# Replacements in a minibinder against a DUF309 domain-containing protein

The target, a DUF309 domain-containing protein: MTAAGRTAKHAHLSAPLSEAERHLLTDEGIRLWNQGAWFACHEAFEALWMAETEQHRDVYKALIQMAAAMHHAERGNNTGAARLFNRACHLLQMRTTSADAAIGIDLVPALHWLQSVVHIVNEANTTTSPPPFRLKRL

The starting minibinder: MRKFTKEELEKLDEEMTKFFEEAREEILRRREQGDDDAFFDLFFDWMDLYQEFKDRMRELRKQA

Co-folded model of the target and the binder:
């Protein structure tokens, strides 16, 4: 079990994260995404989603959906991947202007990447994989 | 309809949070058994239900 998975199991739905814990999980989620560890990446962002009380929960949900979509694509489940990429793209499009600073992740290039991925996966008969993309701290 | 008191809403939130925690733990257990497709299907359903519950509780608290 990864450290992120252990944290997600330990995070009760009403338990807050300290600012230090939130930063560690954010760094961990970015690192896992950039390493292509999709399942572990979703676990890190799930812990952040669980701890978020209101305003940015949909942004964390989008990041979780991005990781799950890459996991499905890697296993050949292109229909599942396409659904999740479309949902994640919508959630990032609808985020508040303060979200990037509050989350600490540069989400502008993530949205641009998702928009290109959605275009690719919605085309019939494409076998093109999503282009590589790296998450960055803001 | 009679308004919920703040105490009633706190009790409801606590009881439903326990239910959501138990459901989440079961979904994680299924993933540990190696059924990744079932895990993601159930997990996103659970997220949607949990979010709807928290949104509804926020609405009810405004009325109490």
């Amino acid at each position: 079990m990864t450290a992120a998975g252990r944290t997600a199991k330990h995070a009760h739905l009403s338990a807050p994260l300290s600012e230090a814990e939130r930063h560690l999980l954010t760094d961990e989620g970015i690192r896992l995404w950039n390493q292509g560890a999709w399942f572990a990446c979703h676990e890190a962002f799930e812990a952040l989603w669980m701890a978020e009380t209101e305003q940015h929960r949909d942004v964390y949900k989008a990041l979780i959906q991005m990781a799950a979509a890459m996991h499905h694509a890697e296993r050949g489940n292109n229909t599942g991947a396409a659904r999740l990429f479309n949902r994640a793209c919508h959630l990032l499009q609808m985020r508040t202007t303060s979200a990037d600073a509050a989350i600490g992740i540069d989400l502008v290039p993530a949205l641009h990447w998702l928009q290109s991925v959605v275009h690719i996966v919605n085309e019939a008969n494409t076998t093109t994989s999503p282009p590589p993309f790296r998450l960055k701290r803001l | 309809m009679r308004k919920f008191t703040k105490e009633e809403l706190e009790k409801l939130d606590e009881e439903m949070t326990k239910f959501f925690e138990e459901a989440r733990e079961e979904i994680l257990r299924r993933r540990e058994q190696g059924d990744d497709d079932a895990f993601f299907d159930l997990f996103f359903d659970w997220m949607d239900l949990y979010q709807e519950f928290k949104d509804r509780m926020r609405e009810l608290r405004k009325q109490a």

All structures and outcomes here are computed predictions, plausible but untested by experiment.

## E to A at position 21, Q to G at position 51

What's the binding outcome of these replacements?

Result: No meaningful shift is predicted, so the starting design remains the reference, the best so far. On the binder's first helix, alanine rests against target L13 as glutamate does. On the second, glycine gives up only glancing contacts with target W49 and R57.

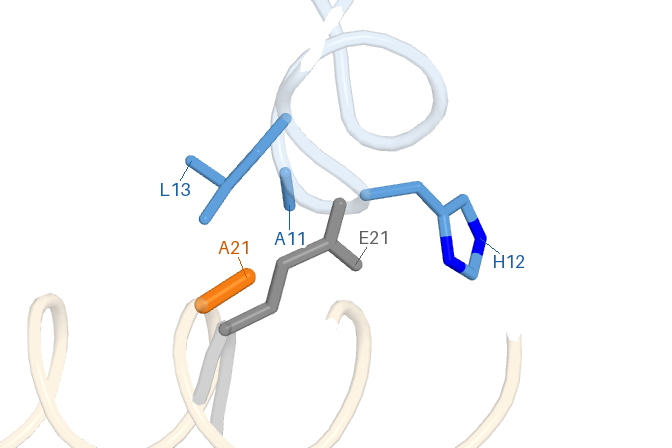
E to A at position 21, with the old side chain gray, the new one orange, and target A11, H12 and L13 blue. Only one of the repeated predictions is pictured each time, with dashes for its possible hydrogen bonds; the text follows the consensus of the predictions, so the two can differ.

## M to E at position 47, K to D at position 54

Would this pair hurt how the binder sticks to the target?

Result: Yes, it's predicted to hurt. In the reference, binder M47 lies against target W49 and K61, while binder K54 grazes target R57. The mutant cannot be placed reliably, but burying a charge where methionine sits may be costly.

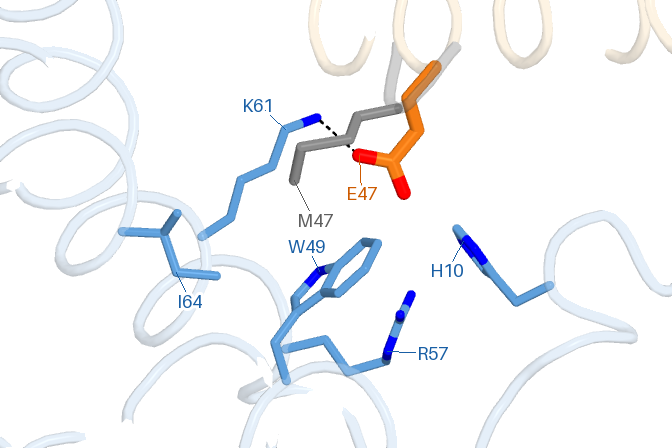
M to E at position 47, with target H10, W49, R57, K61 and I64.

## F to I at position 20, L to I at position 28, M to N at position 47

Do these replacements reduce the binder's affinity?

Result: Yes, predicted affinity decreases, and the mutant's placement is uncertain. Binder F20 only brushes target L13, and binder L28 has no lasting partner, so suspicion again falls on a polar residue replacing M47.

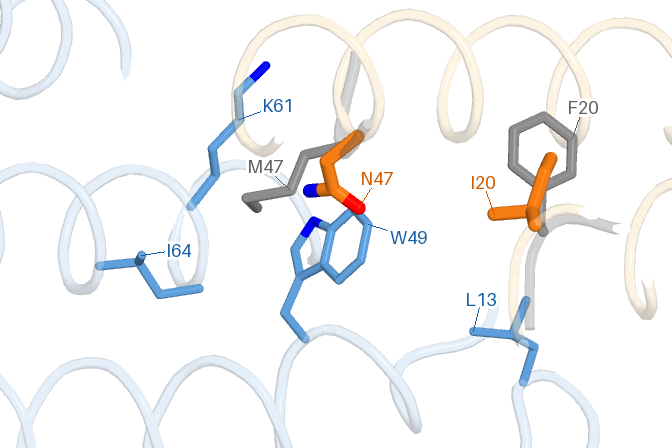
M to N at position 47 and F to I at position 20, overlaid on the reference pose with target L13, W49, K61 and I64.

## R to N at position 24, F to A at position 43

What's the binding outcome of shortening both side chains?

Result: Little predicted change. Position 24 loses its salt bridge to target E46, and position 43 stops leaning on that residue. New contacts elsewhere, including binder Y50 with target M50, may compensate.

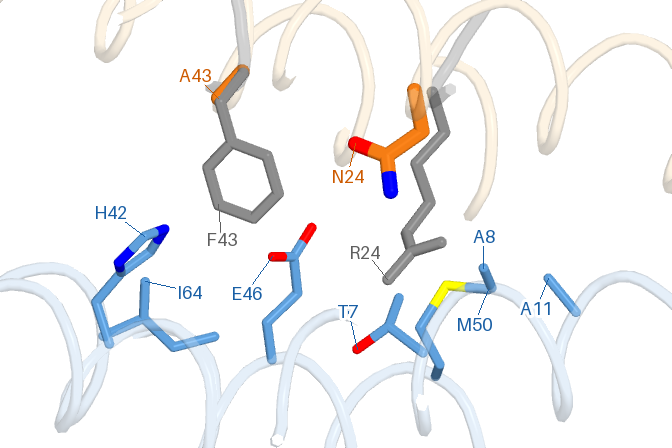
R to N at position 24 and F to A at position 43, with target H42, E46, M50 and I64.

## E to A at position 21, R to A at position 31, L to A at position 49

Would these alanines hurt binding?

Result: No, no real effect is expected. Binder A21 touches target H10 as well as L13, and position 49 has no stable contact either way. Binder R31's contact with target F39 disappears and seems dispensable.

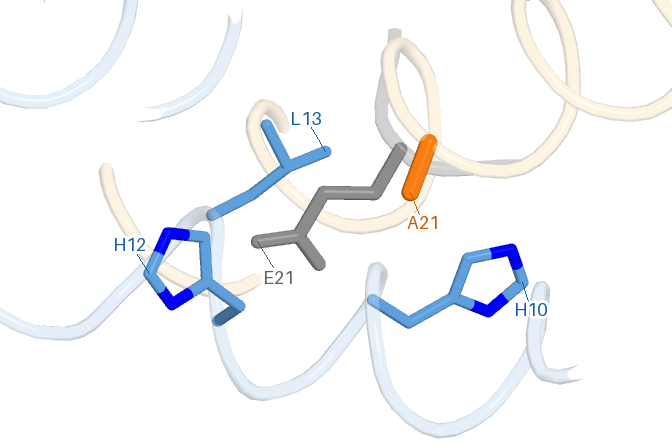
E to A at position 21, with target H10, H12 and L13.

## D to M at position 36, Y to Q at position 50

Does this pair reduce affinity for the target?

Result: No, modelled affinity seems steady. Binder position 36 trades a salt bridge with target R75 for packing against target F39 and H71, perhaps an even exchange. Glutamine at 50 keeps tyrosine's contact with target W49 but not L13.

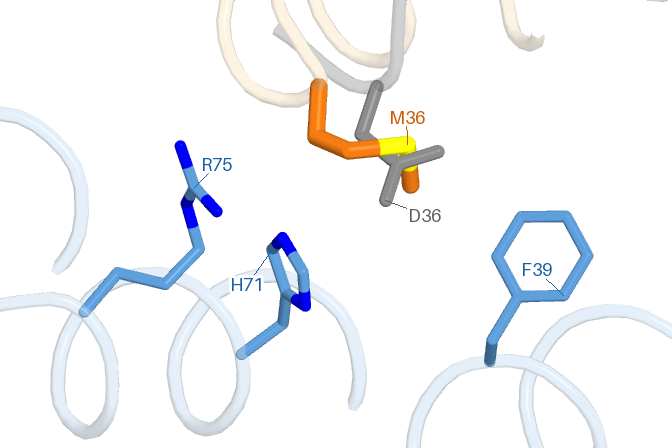
D to M at position 36, with target F39, H71 and R75.

## R to V at position 31, F to K at position 43, M to Y at position 47

What's the binding outcome of this combination?

Result: A large predicted reduction, with no dependable bound structure. The original residues meet target F39, E46, W49 and K61. Since alanine is tolerated at binder positions 31 and 43, the charge at 43 or the bulky ring at 47 is a likelier cause than lost contacts at 31 and 43.

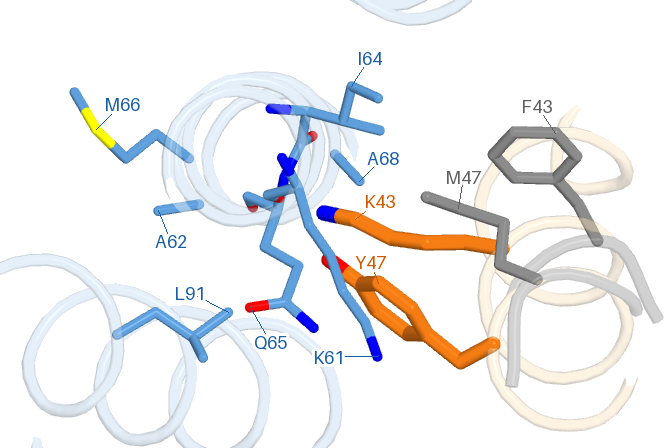
M to Y at position 47 and F to K at position 43, overlaid on the reference pose with target K61, I64, Q65 and A68.

## R to A at position 31, Q to E at position 51

Would these replacements weaken the binder's hold?

Result: No, the prediction hardly moves. Where glutamine only skims the surface, binder E51 hydrogen-bonds to target W49 and forms a salt bridge with K61. Repulsion from target D58, or lost contacts with target F39, may cancel the benefit.

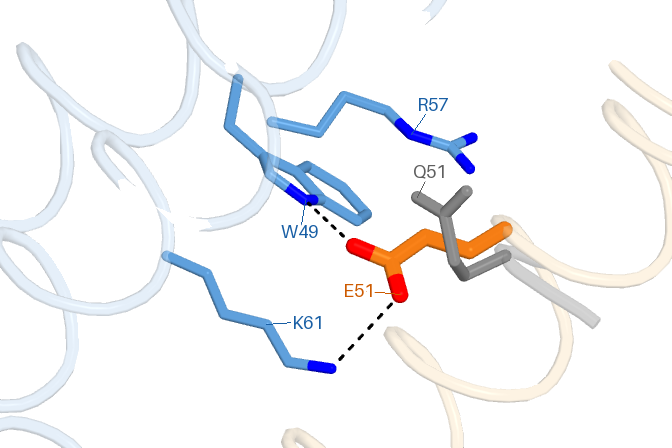
Q to E at position 51, with target W49, R57 and K61.

## E to A at position 21, D to G at position 36, Q to Y at position 51

Does this set reduce the binder's affinity?

Result: Yes, computed affinity falls, and how the mutant docks is unclear. Alanine at 21 is tolerated in earlier mutants, which points to the other replacements. Glycine cannot keep binder D36's salt bridge to target R75, and tyrosine may crowd target W49 and R57.

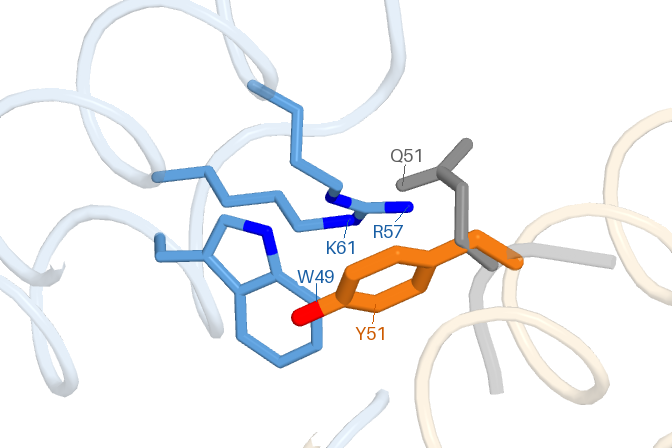
Q to Y at position 51, overlaid on the reference pose with target W49, R57 and K61.

## E to T at position 21, R to N at position 58

What's the binding outcome of removing these charges?

Result: No meaningful shift is expected. Threonine preserves the contact with target L13. Asparagine loses binder R58's salt bridge to target E54, suggesting that this bridge contributes little.

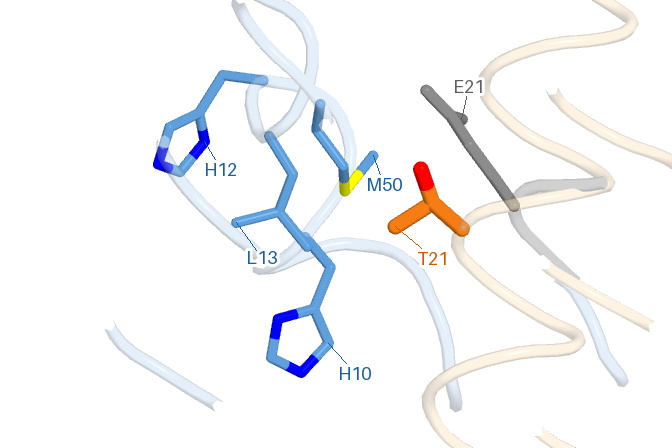
E to T at position 21, with target H10, H12, L13 and M50.

## D to N at position 13, R to A at position 58

Would this pair hurt how the binder sticks?

Result: No, it's actually predicted to help, and this mutant becomes the reference. The contacts don't explain why: binder position 13 has no steady partner before or after, and alanine at 58 drops the salt bridge to target E54.

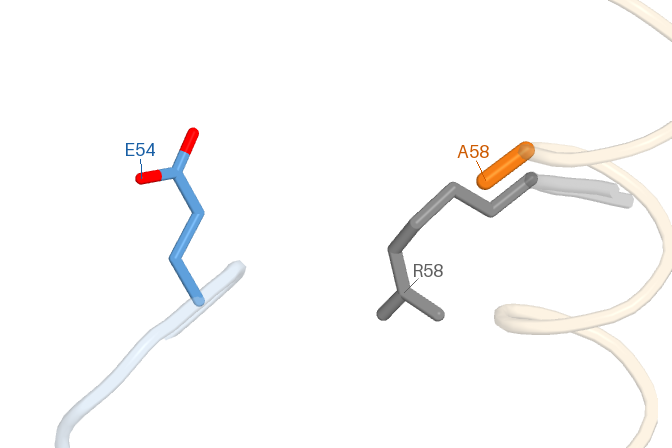
R to A at position 58, with target E54.

## E to Y at position 21, Q to Y at position 51

Do these tyrosines reduce affinity?

Result: Yes, predicted affinity drops sharply, and no trustworthy arrangement emerges. In the new reference, binder E21 hydrogen-bonds to target H12, and binder Q51 lies against target R57. Large rings may not fit there. Both mutants with Y51 fare worse, though neither isolates it.

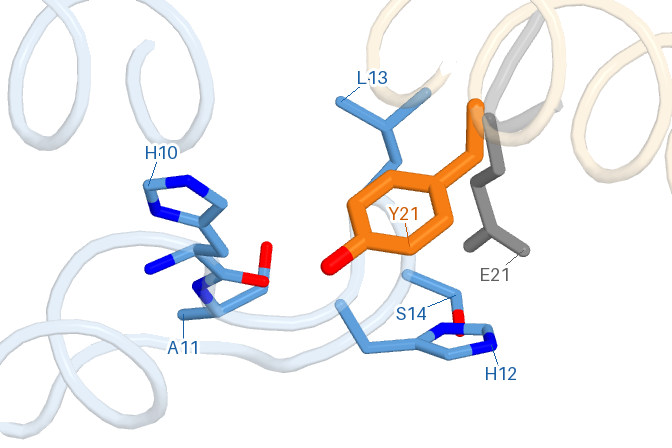
E to Y at position 21, overlaid on the reference pose with target H10, H12 and L13.

## L to R at position 28, K to R at position 54

What's the binding outcome of these arginines?

Result: A large predicted improvement, making this the reference. Binder K54 has no steady contact, whereas R54 hydrogen-bonds to the backbone of target M50 and lies against target R57 despite their like charges. Arginine's longer reach and flat tip plausibly allow both. Binder F43 also gains target I64. Position 28 still lacks a stable partner, but may share the credit.

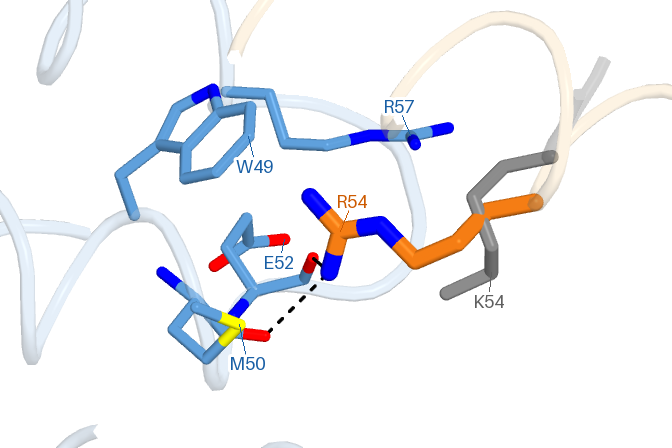
K to R at position 54, with target W49, M50, E52 and R57.

## R to M at position 24, R to Q at position 28

Would these first-helix replacements hurt binding?

Result: Yes, they're predicted to hurt. Methionine exchanges binder R24's salt bridge to target E46 for contact with target H10, while position 28 stays unengaged. An earlier mutant loses that bridge without harm, so the cost may depend on the surrounding design or on removing both positive charges.

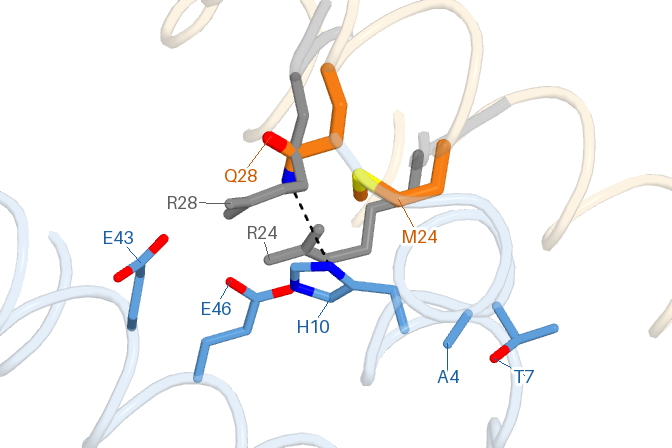
R to M at position 24 and R to Q at position 28, with target T7, H10, E43 and E46.

## E to M at position 25, R to F at position 54

Does this pair reduce the binder's affinity?

Result: Yes, modelled affinity decreases. Phenylalanine touches target T53 and R57 but cannot donate arginine's hydrogen bond to the target M50 backbone, and binder D55 loses its salt bridge to target R57. With position 25 unengaged either way, these polar losses are the likelier cause.

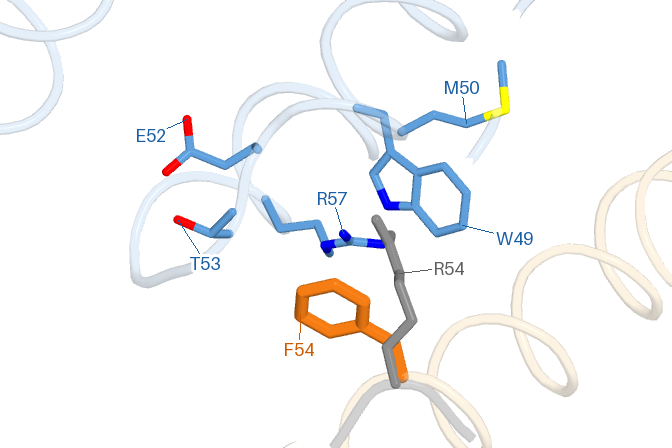
R to F at position 54, with target M50, T53 and R57.

## F to Y at position 43, F to W at position 44

What's the binding outcome of enlarging these aromatic side chains?

Result: A large predicted reduction. Binder Y43 gains a hydrogen bond to target E46 but leaves I64. Binder W44 meets the same target residues as phenylalanine: I64, Q65, A68 and L84. Contacts with the target are also lost at binder positions 37, 39 and 51, suggesting that the added bulk shifts the helix.

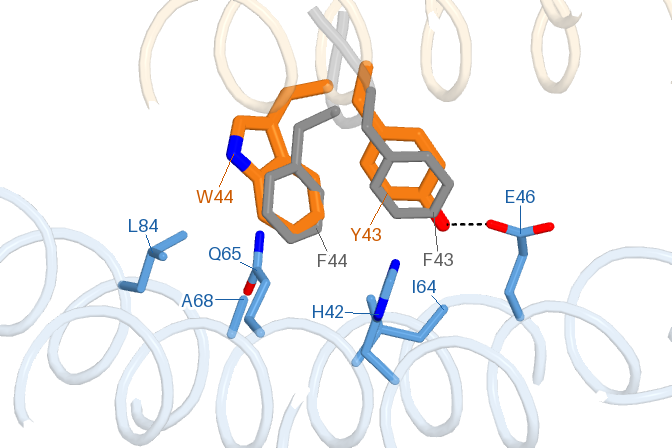
F to Y at position 43 and F to W at position 44, with target E46, I64, Q65, A68 and L84.

## E to A at position 22, F to Y at position 39, Q to E at position 51

Would this combination hurt the binder's grip?

Result: No, it's expected to help, and the mutant becomes the reference. Binder Y39 keeps phenylalanine's packing against target F39 and H42 and adds a hydrogen bond to H42. Binder E51 again bonds with target W49 and K61, while position 22 has no steady contact. The added bonds may explain the gain, though E51 brings no net benefit in its earlier pairing.

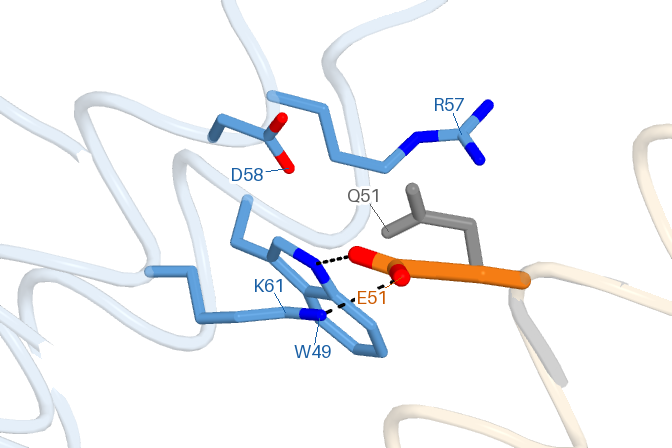
Q to E at position 51, with target W49, R57, D58 and K61.

## F to L at position 40, F to E at position 43, F to E at position 44

Does replacing these phenylalanines reduce affinity?

Result: Yes, predicted affinity falls steeply. Leucine loses target H72, both glutamates lose target I64, and binder E43 sits near the like charge of target E46. New polar contacts, including a salt bridge from binder E44 to target R87, apparently cannot repay the lost hydrophobic packing.

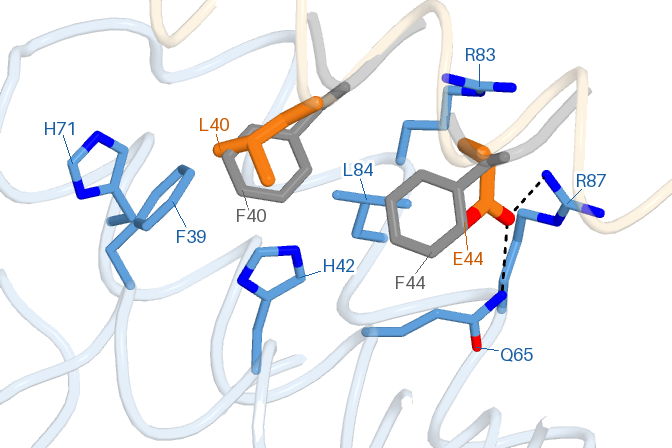
F to L at position 40 and F to E at position 44, with target F39, H42, Q65, H71, L84 and R87.

## E to D at position 10, F to Y at position 43

What's the binding outcome of this pair?

Result: No meaningful predicted shift, so the reference stands. Position 10 has no lasting contact. Binder Y43 keeps phenylalanine's contacts with target H42, E46 and I64 and adds a hydrogen bond to E46. This tolerance implicates binder W44 in the earlier loss, although the surrounding sequence differs.

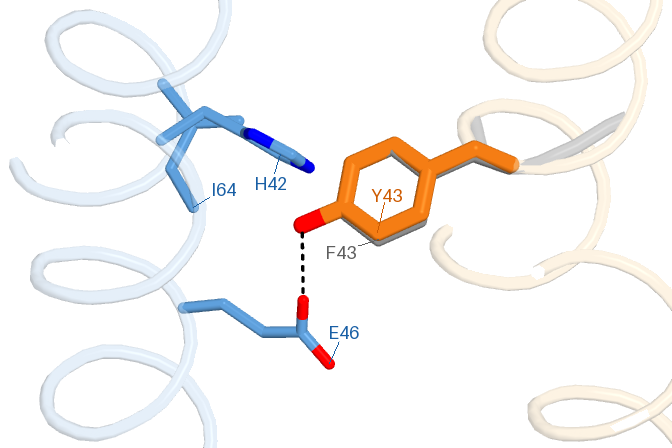
F to Y at position 43, with target H42, E46 and I64.

## The resulting design

The overall best is the mutant that introduces A22, Y39 and E51, carrying forward N13, A58, R28 and R54. It is predicted to bind far better than the start, with a confidently modelled interface.

Its sequence: MRKFTKEELEKLNEEMTKFFEAAREEIRRRREQGDDDAYFDLFFDWMDLYEEFRDRMAELRKQA

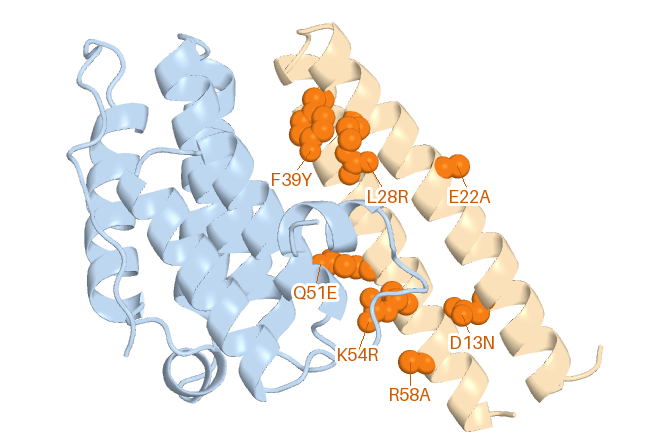
The whole final complex, with the target pale blue, the binder pale orange, and side chains that differ from the start as orange spheres.

## What does this target want from a binder?

The predictions favor a hydrophobic center on the binder's second helix. Binder F40 sits among target F39, H42, A68, H71 and H72, binder F44 against target I64, Q65, A68 and L84, and the flexible binder M47 against target W49 and K61. Position 43 is more forgiving, accepting alanine or tyrosine in some combinations.

Around that center, they favor side chains that reach polar partners, although each is tested only alongside other replacements: tyrosine at 39 for target H42, glutamate at 51 for target W49 and K61, and arginine at 54 for the target M50 backbone. On the first helix, they favor keeping arginines at 24 and 28, which meet target E46 and A8 in the final complex. Binder R31 and R58 appear dispensable.

The predictions disfavor combinations that put charges at binder positions 43 and 44, replace M47, enlarge F44 to tryptophan, or place aromatic rings at 51 or 54. Extra polar bonds seem useful only while the central packing stays intact.